# A minibinder against the helical face of EspC

The surface covered by this 70-residue minibinder is a helical face of EspC, an excreted type VII (ESX) virulence factor from Streptomyces sp. Ag109_O5-10. It runs from a stretch of alanines and arginines, past a histidine, to an acidic patch.

Target sequence: MDMSSREIRMPLGEIVAVLQDLNEFVVSLDRLGSRQAAGTADEHTVVKFIADWDVARRLARARHVISVALDAQLSEEDNAEIDALCDQGHFYGTDGATSPSTDQSG

Starting binder sequence: SEEYAYHLSKLQKYAAEGDARKFKRVLRMNFYTDINGDLWMVNSDHPSVKLSKEEKQQVLDAIEELKANQ

Here is the predicted structure of the unmutated complex.
Amino acid sequence: MDMSSREIRMPLGEIVAVLQDLNEFVVSLDRLGSRQAAGTADEHTVVKFIADWDVARRLARARHVISVALDAQLSEEDNAEIDALCDQGHFYGTDGATSPSTDQSG
Amino acid sequence: SEEYAYHLSKLQKYAAEGDARKFKRVLRMNFYTDINGDLWMVNSDHPSVKLSKEEKQQVLDAIEELKANQ
Repeated sequence: MDMSSREIRMPLGEIVAVLQDLNEFVVSLDRLGSRQAAGTADEHTVVKFIADWDVARRLARARHVISVALDAQLSEEDNAEIDALCDQGHFYGTDGATSPSTDQSG
Repeated sequence: SEEYAYHLSKLQKYAAEGDARKFKRVLRMNFYTDINGDLWMVNSDHPSVKLSKEEKQQVLDAIEELKANQ
């Protein structure tokens, strides 16, 4: 499958909702990083942010919305290829995993 | 719920077939585990639902069946 030529349609409202969540997380994490550098935050602060801002649920919902669109609009062969790409992740807690931050700039 | 029953039936089907790829897709699409280890179902049109102990055990049983059938 040529990913660059394929298009997936999603309701604009769903796209905007995901964008709002991602923007809130990115901005908040930047501010947490600044507080860490200033000595006014620590690892307990990050864990509390993840819990208080409901980050896990909001990310899982974003993943769900995208997955539903892919499942409904792509063939099983194409979805199998996407499954394989998703399995290539640098998942925390996997034996031998390295953090993506060591060389993952864009 | 109807949504949970549907997803569970898919997990059980793919576990019996030994289809790890489709099994993992159902999990990735519809479930997540929170920081406390509680399993939740993600829904399109209403808030996520925390699964009961019994429901979580059903999902864990399906995972064990998948492992047995690989």

The binder's second helix initially directs R21, K24, R25 and R28 toward the target's acidic D71, E76, D83 and D87, while its strands lie against target residues A56 to H64. All structures and binding changes described here come from computational modelling, not measurement. Each variant is built on and compared with the current lead, at first the starting design. Mutations always refer to the binder.

## The first strand and second helix

Y32→K sends computed binding sharply down. The tyrosine on the first strand rests against target A56, R57 and A60, whereas the lysine variant cannot be placed reliably. Trading a broad ring for a positive charge beside an arginine probably suits this surface badly.

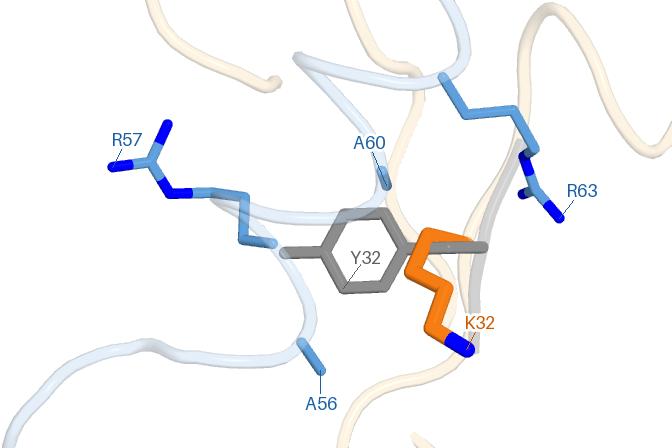
Y32→K near target A56, R57, A60 and R63, with the old side chain gray, the new one orange and target residues blue. Dashes in these pictures mark polar contacts in a single prediction; some don't hold up in repeat predictions, and the text doesn't count them.

K22→M + K24→H + F31→I is predicted to be harmless, and the lead stays. Positions 22 and 24 now only graze target E76 and D87, so the K24 salt bridge appears dispensable. Isoleucine keeps the backbone hydrogen bond to target R63, and binder I35 picks up target I50.

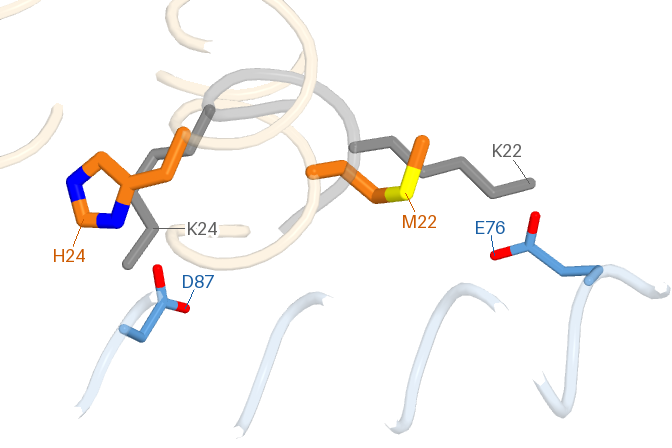
K24→H and K22→M with target E76 and D87.

K24→Y + F31→Q gives a poorer predicted binder. No dependable pose emerges to show what becomes of the D87 and R63 contacts. Both positions have just tolerated change, so tyrosine's bulk or glutamine's polarity may be responsible.

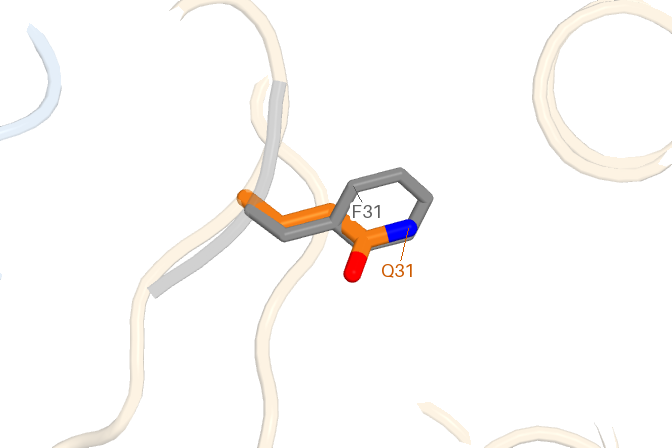
F31→Q, with no target residue close enough to draw.

M29→K outperforms the lead in silico and replaces it. Like methionine, lysine makes a backbone hydrogen bond to target H64 and lies along S67, V68 and D71. It adds packing against H64 and a salt bridge to D71, while binder I35 reaches target I50. A slender chain ending in a positive charge seems to fit this partly greasy, partly acidic site.

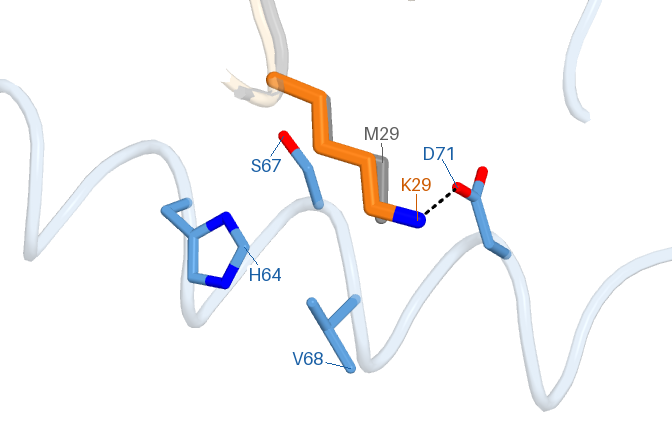
M29→K with target H64, S67, V68 and D71.

With R28→W, computed binding falls steeply. Arginine forms a salt bridge with target D83, leans on R63 and C86, and hydrogen-bonds to R63 through the backbone. The tryptophan variant has no trustworthy pose, plausibly because a rigid, neutral ring cannot supply that reach and charge.

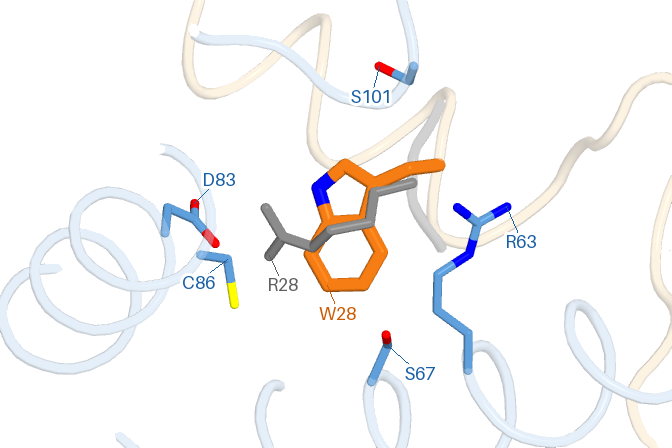
R28→W with target R63, S67, D83 and C86.

## The second strand and the region around target H64

H7→N + V42→I makes a better predicted binder and becomes the current lead. Position 7, on the first helix, has no lasting target contact in either form. Isoleucine on the second strand covers target A60, R61 and H64, as valine does, while the I35–I50 contact and binder S44's backbone bond to R61 disappear. The larger side chain may fill the site better, but neither mutation is tested alone.

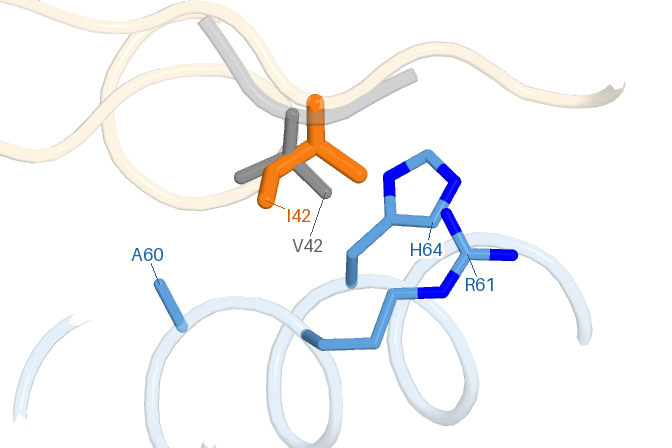
V42→I with target A60, R61 and H64.

N43→L leaves computed binding about level and is not kept. The hydrogen bond to target R61 survives, as suits a backbone interaction. Binder S44 gains a hydrogen bond to target H64, while I42 slips off R61.

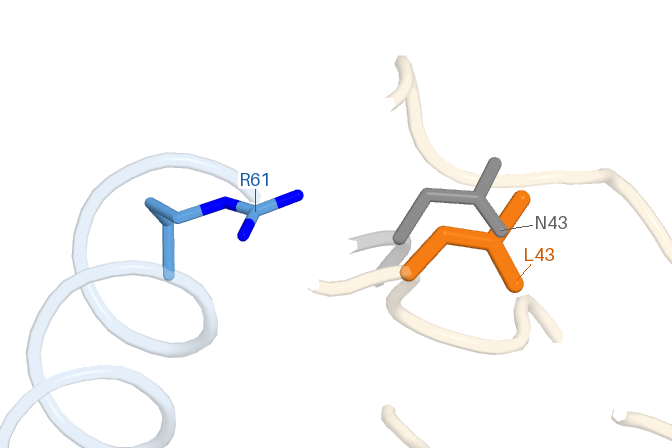
N43→L with target R61.

K29→R is predicted to be very harmful. Arginine retains the backbone bond to target H64, the packing with S67 and V68, and the D71 salt bridge, losing only close packing against D71. Its broad, flat tip may fit less well, though the contacts hardly explain so large a drop.

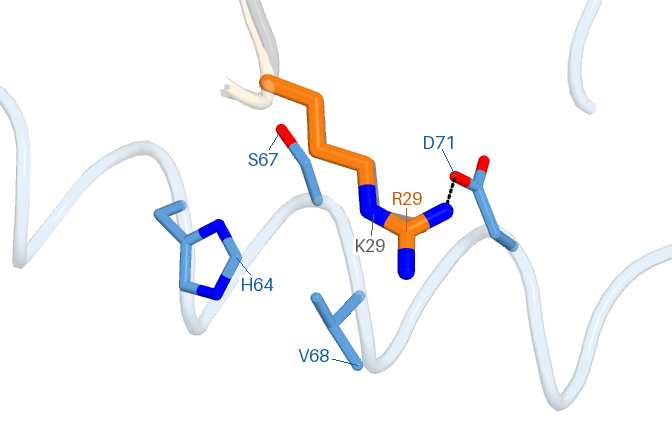
K29→R with target H64, S67, V68 and D71.

## The loops and the second helix's contacts

D19→N + I35→K underperforms badly in silico, and its pose is uncertain. Both positions lie in loops: D19 has no regular target contact, while I35 in the current lead nestles against target V47 and A51. A charge on that nonpolar patch is the likelier cause, although the pair is not separated.

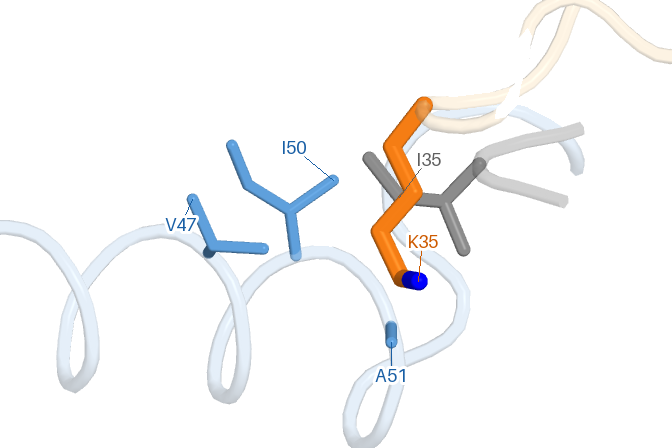
I35→K with target V47, I50 and A51.

N30→D is predicted to be neutral and is set aside. At this second-helix position, aspartate turns a glancing contact with target H64 into a hydrogen bond. The binder also gains K24–D87 and I35–I50 contacts, but K29 packs less closely with D71. Extra contacts need not improve a prediction.

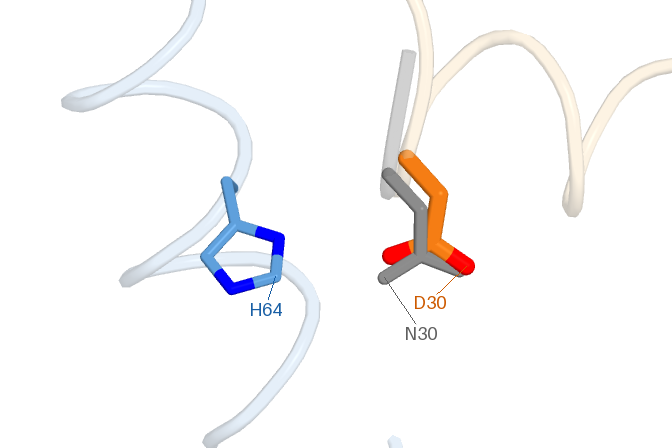
N30→D with target H64.

Y32→F barely moves computed binding, so tyrosine stays. Phenylalanine covers the same target A56, R57 and A60, and binder I35 again reaches I50. Together with the lysine result, this suggests that the ring matters and the hydroxyl does not.

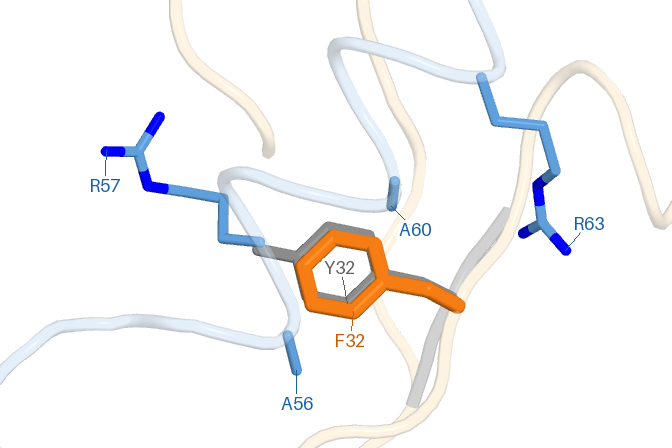
Y32→F with target A56, R57, A60 and R63.

R25→M yields a much poorer predicted binder. In the current lead, this second-helix arginine bridges target E76 and D83. Methionine offers length without charge, and the complex no longer settles convincingly, which suggests that these salt bridges help anchor the helix.

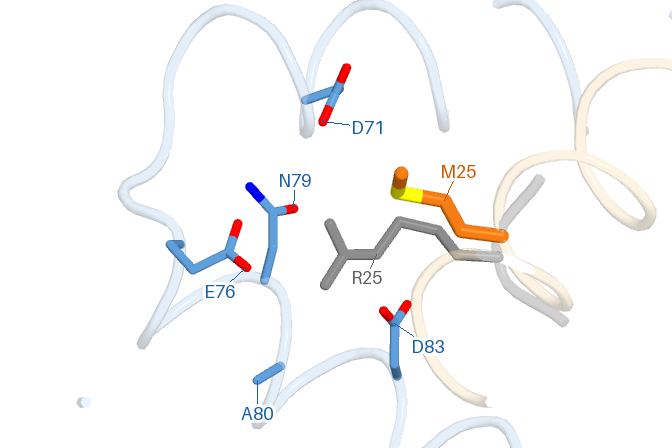
R25→M with target D71, E76, N79, A80 and D83.

## The third strand and the second helix

For Y4→F + H46→L + P47→T, computed binding goes up, and all three mutations are carried forward. Position 4 on the first helix and position 47 on the third strand make no persistent target contact before or after. H46 has none in the preceding lead either, but leucine meets target V65, while binder I42 and N43 lose contacts with R61. The new hydrophobic pairing is a plausible explanation, though the other mutations could contribute through the fold.

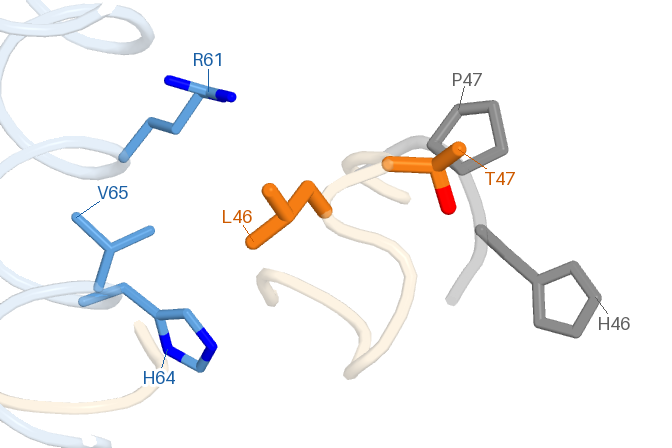
H46→L and P47→T with target R61, H64 and V65, the old binder overlaid on the new pose.

N30→D, applied to this new lead, is predicted to be harmless and is not adopted. Aspartate again hydrogen-bonds to target H64 while binder K29 loosens against D71. Since that loosening is tolerated here, it is unlikely to explain the K29→R result by itself.

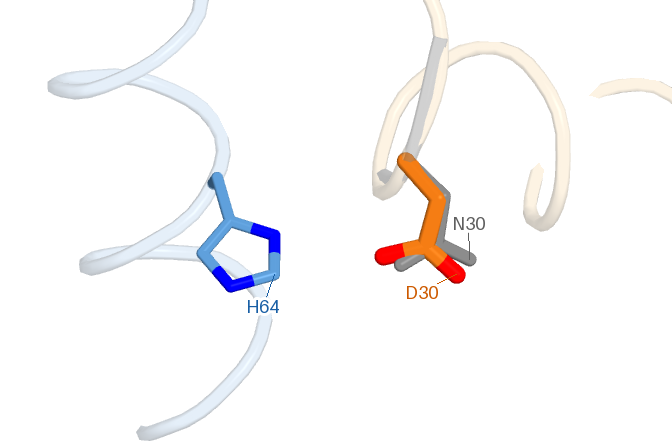
N30→D with target H64.

K22→Y + K29→R drives computed binding far down. Tyrosine turns a faint contact with target E76 into packing and a hydrogen bond. Arginine keeps the D71 salt bridge and reaches N79, but gives up packing with H64, V68 and D71; binder S48 also leaves target R57. The earlier result for K29→R alone makes it the main suspect.

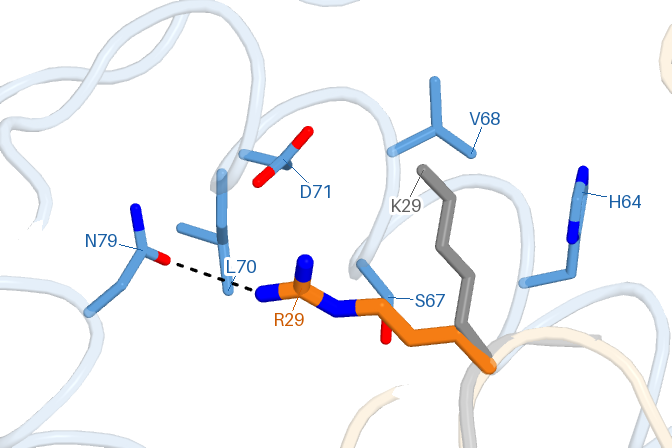
K29→R with target H64, S67, V68, D71 and N79.

L27→M performs on a par with the lead in silico and is not retained. Both side chains only brush target R63 from the second helix, so this hydrophobic exchange changes little at the interface.

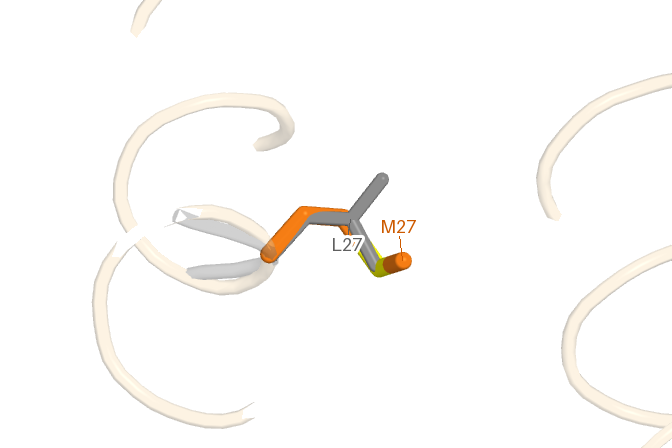
L27→M, with no target residue close enough to draw.

## The acidic patch and the first strand

R21→K + Y32→E is a far poorer predicted binder, with no credible pose. In the lead, R21 bridges target E76 and D83 and lies against A80, while Y32 covers A56, R57 and A60. Lysine keeps the charge but shortens the reach, and glutamate removes the ring. Either change could be responsible.

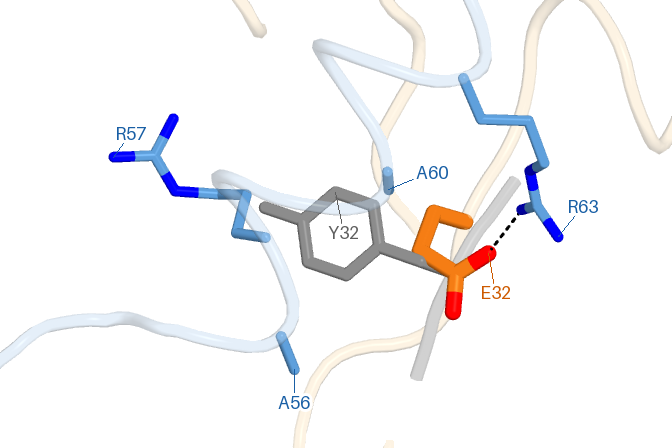
Y32→E with target A56, R57, A60 and R63.

R21→H + R28→W is predicted to be strongly harmful. Histidine still touches target A80 and hydrogen-bonds to D83, but the salt bridges vanish. Tryptophan keeps only the backbone bond to R63. Binder R25 shifts from target E76 toward D71, and I35 leaves V47. Because R28→W is already damaging alone, the cost of H21 remains unclear.

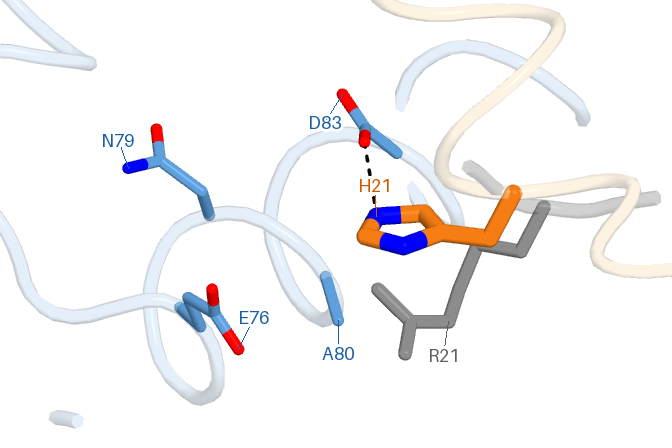
R21→H with target E76, N79, A80 and D83.

## What the target asks of a binder

The best design carries Y4→F + H7→N + M29→K + V42→I + H46→L + P47→T. It is a far better predicted binder than the start, with a confidently modelled interface.

Final binder sequence: SEEFAYNLSKLQKYAAEGDARKFKRVLRKNFYTDINGDLWMINSDLTSVKLSKEEKQQVLDAIEELKANQ

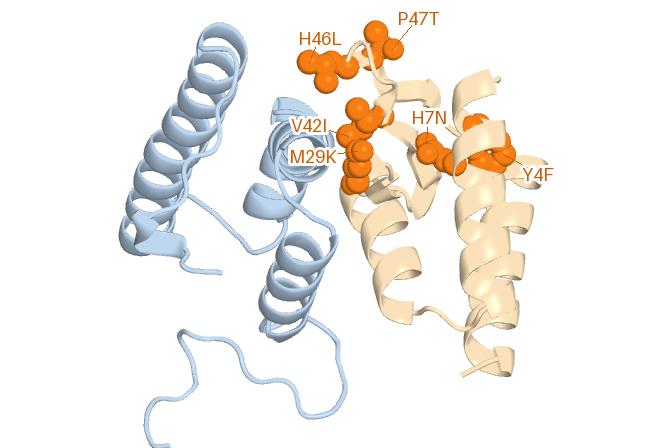
The final complex, with the target pale blue, the binder pale orange and side chains that differ from the start as orange spheres.

The predictions favor a positively charged helix over the target's acidic patch. Binder R25 and R28 engage target D83, with R25 also reaching E76. R21 joins this network, although it is never changed alone. At binder position 29, lysine facing target D71 is preferred to both methionine and arginine.

Elsewhere, the predictions favor nonpolar packing: an aromatic ring at binder position 32 over target A56, R57 and A60. With less direct evidence, they also favor I35 against target V47 and A51, I42 against A60 and H64, and L46 against V65. Binder positions 27, 30 and 43 tolerate the changes tried without a predicted gain.

The changes to avoid are neutral replacements for R25 or R28, arginine at position 29, and charged residues at position 32 or, probably, 35.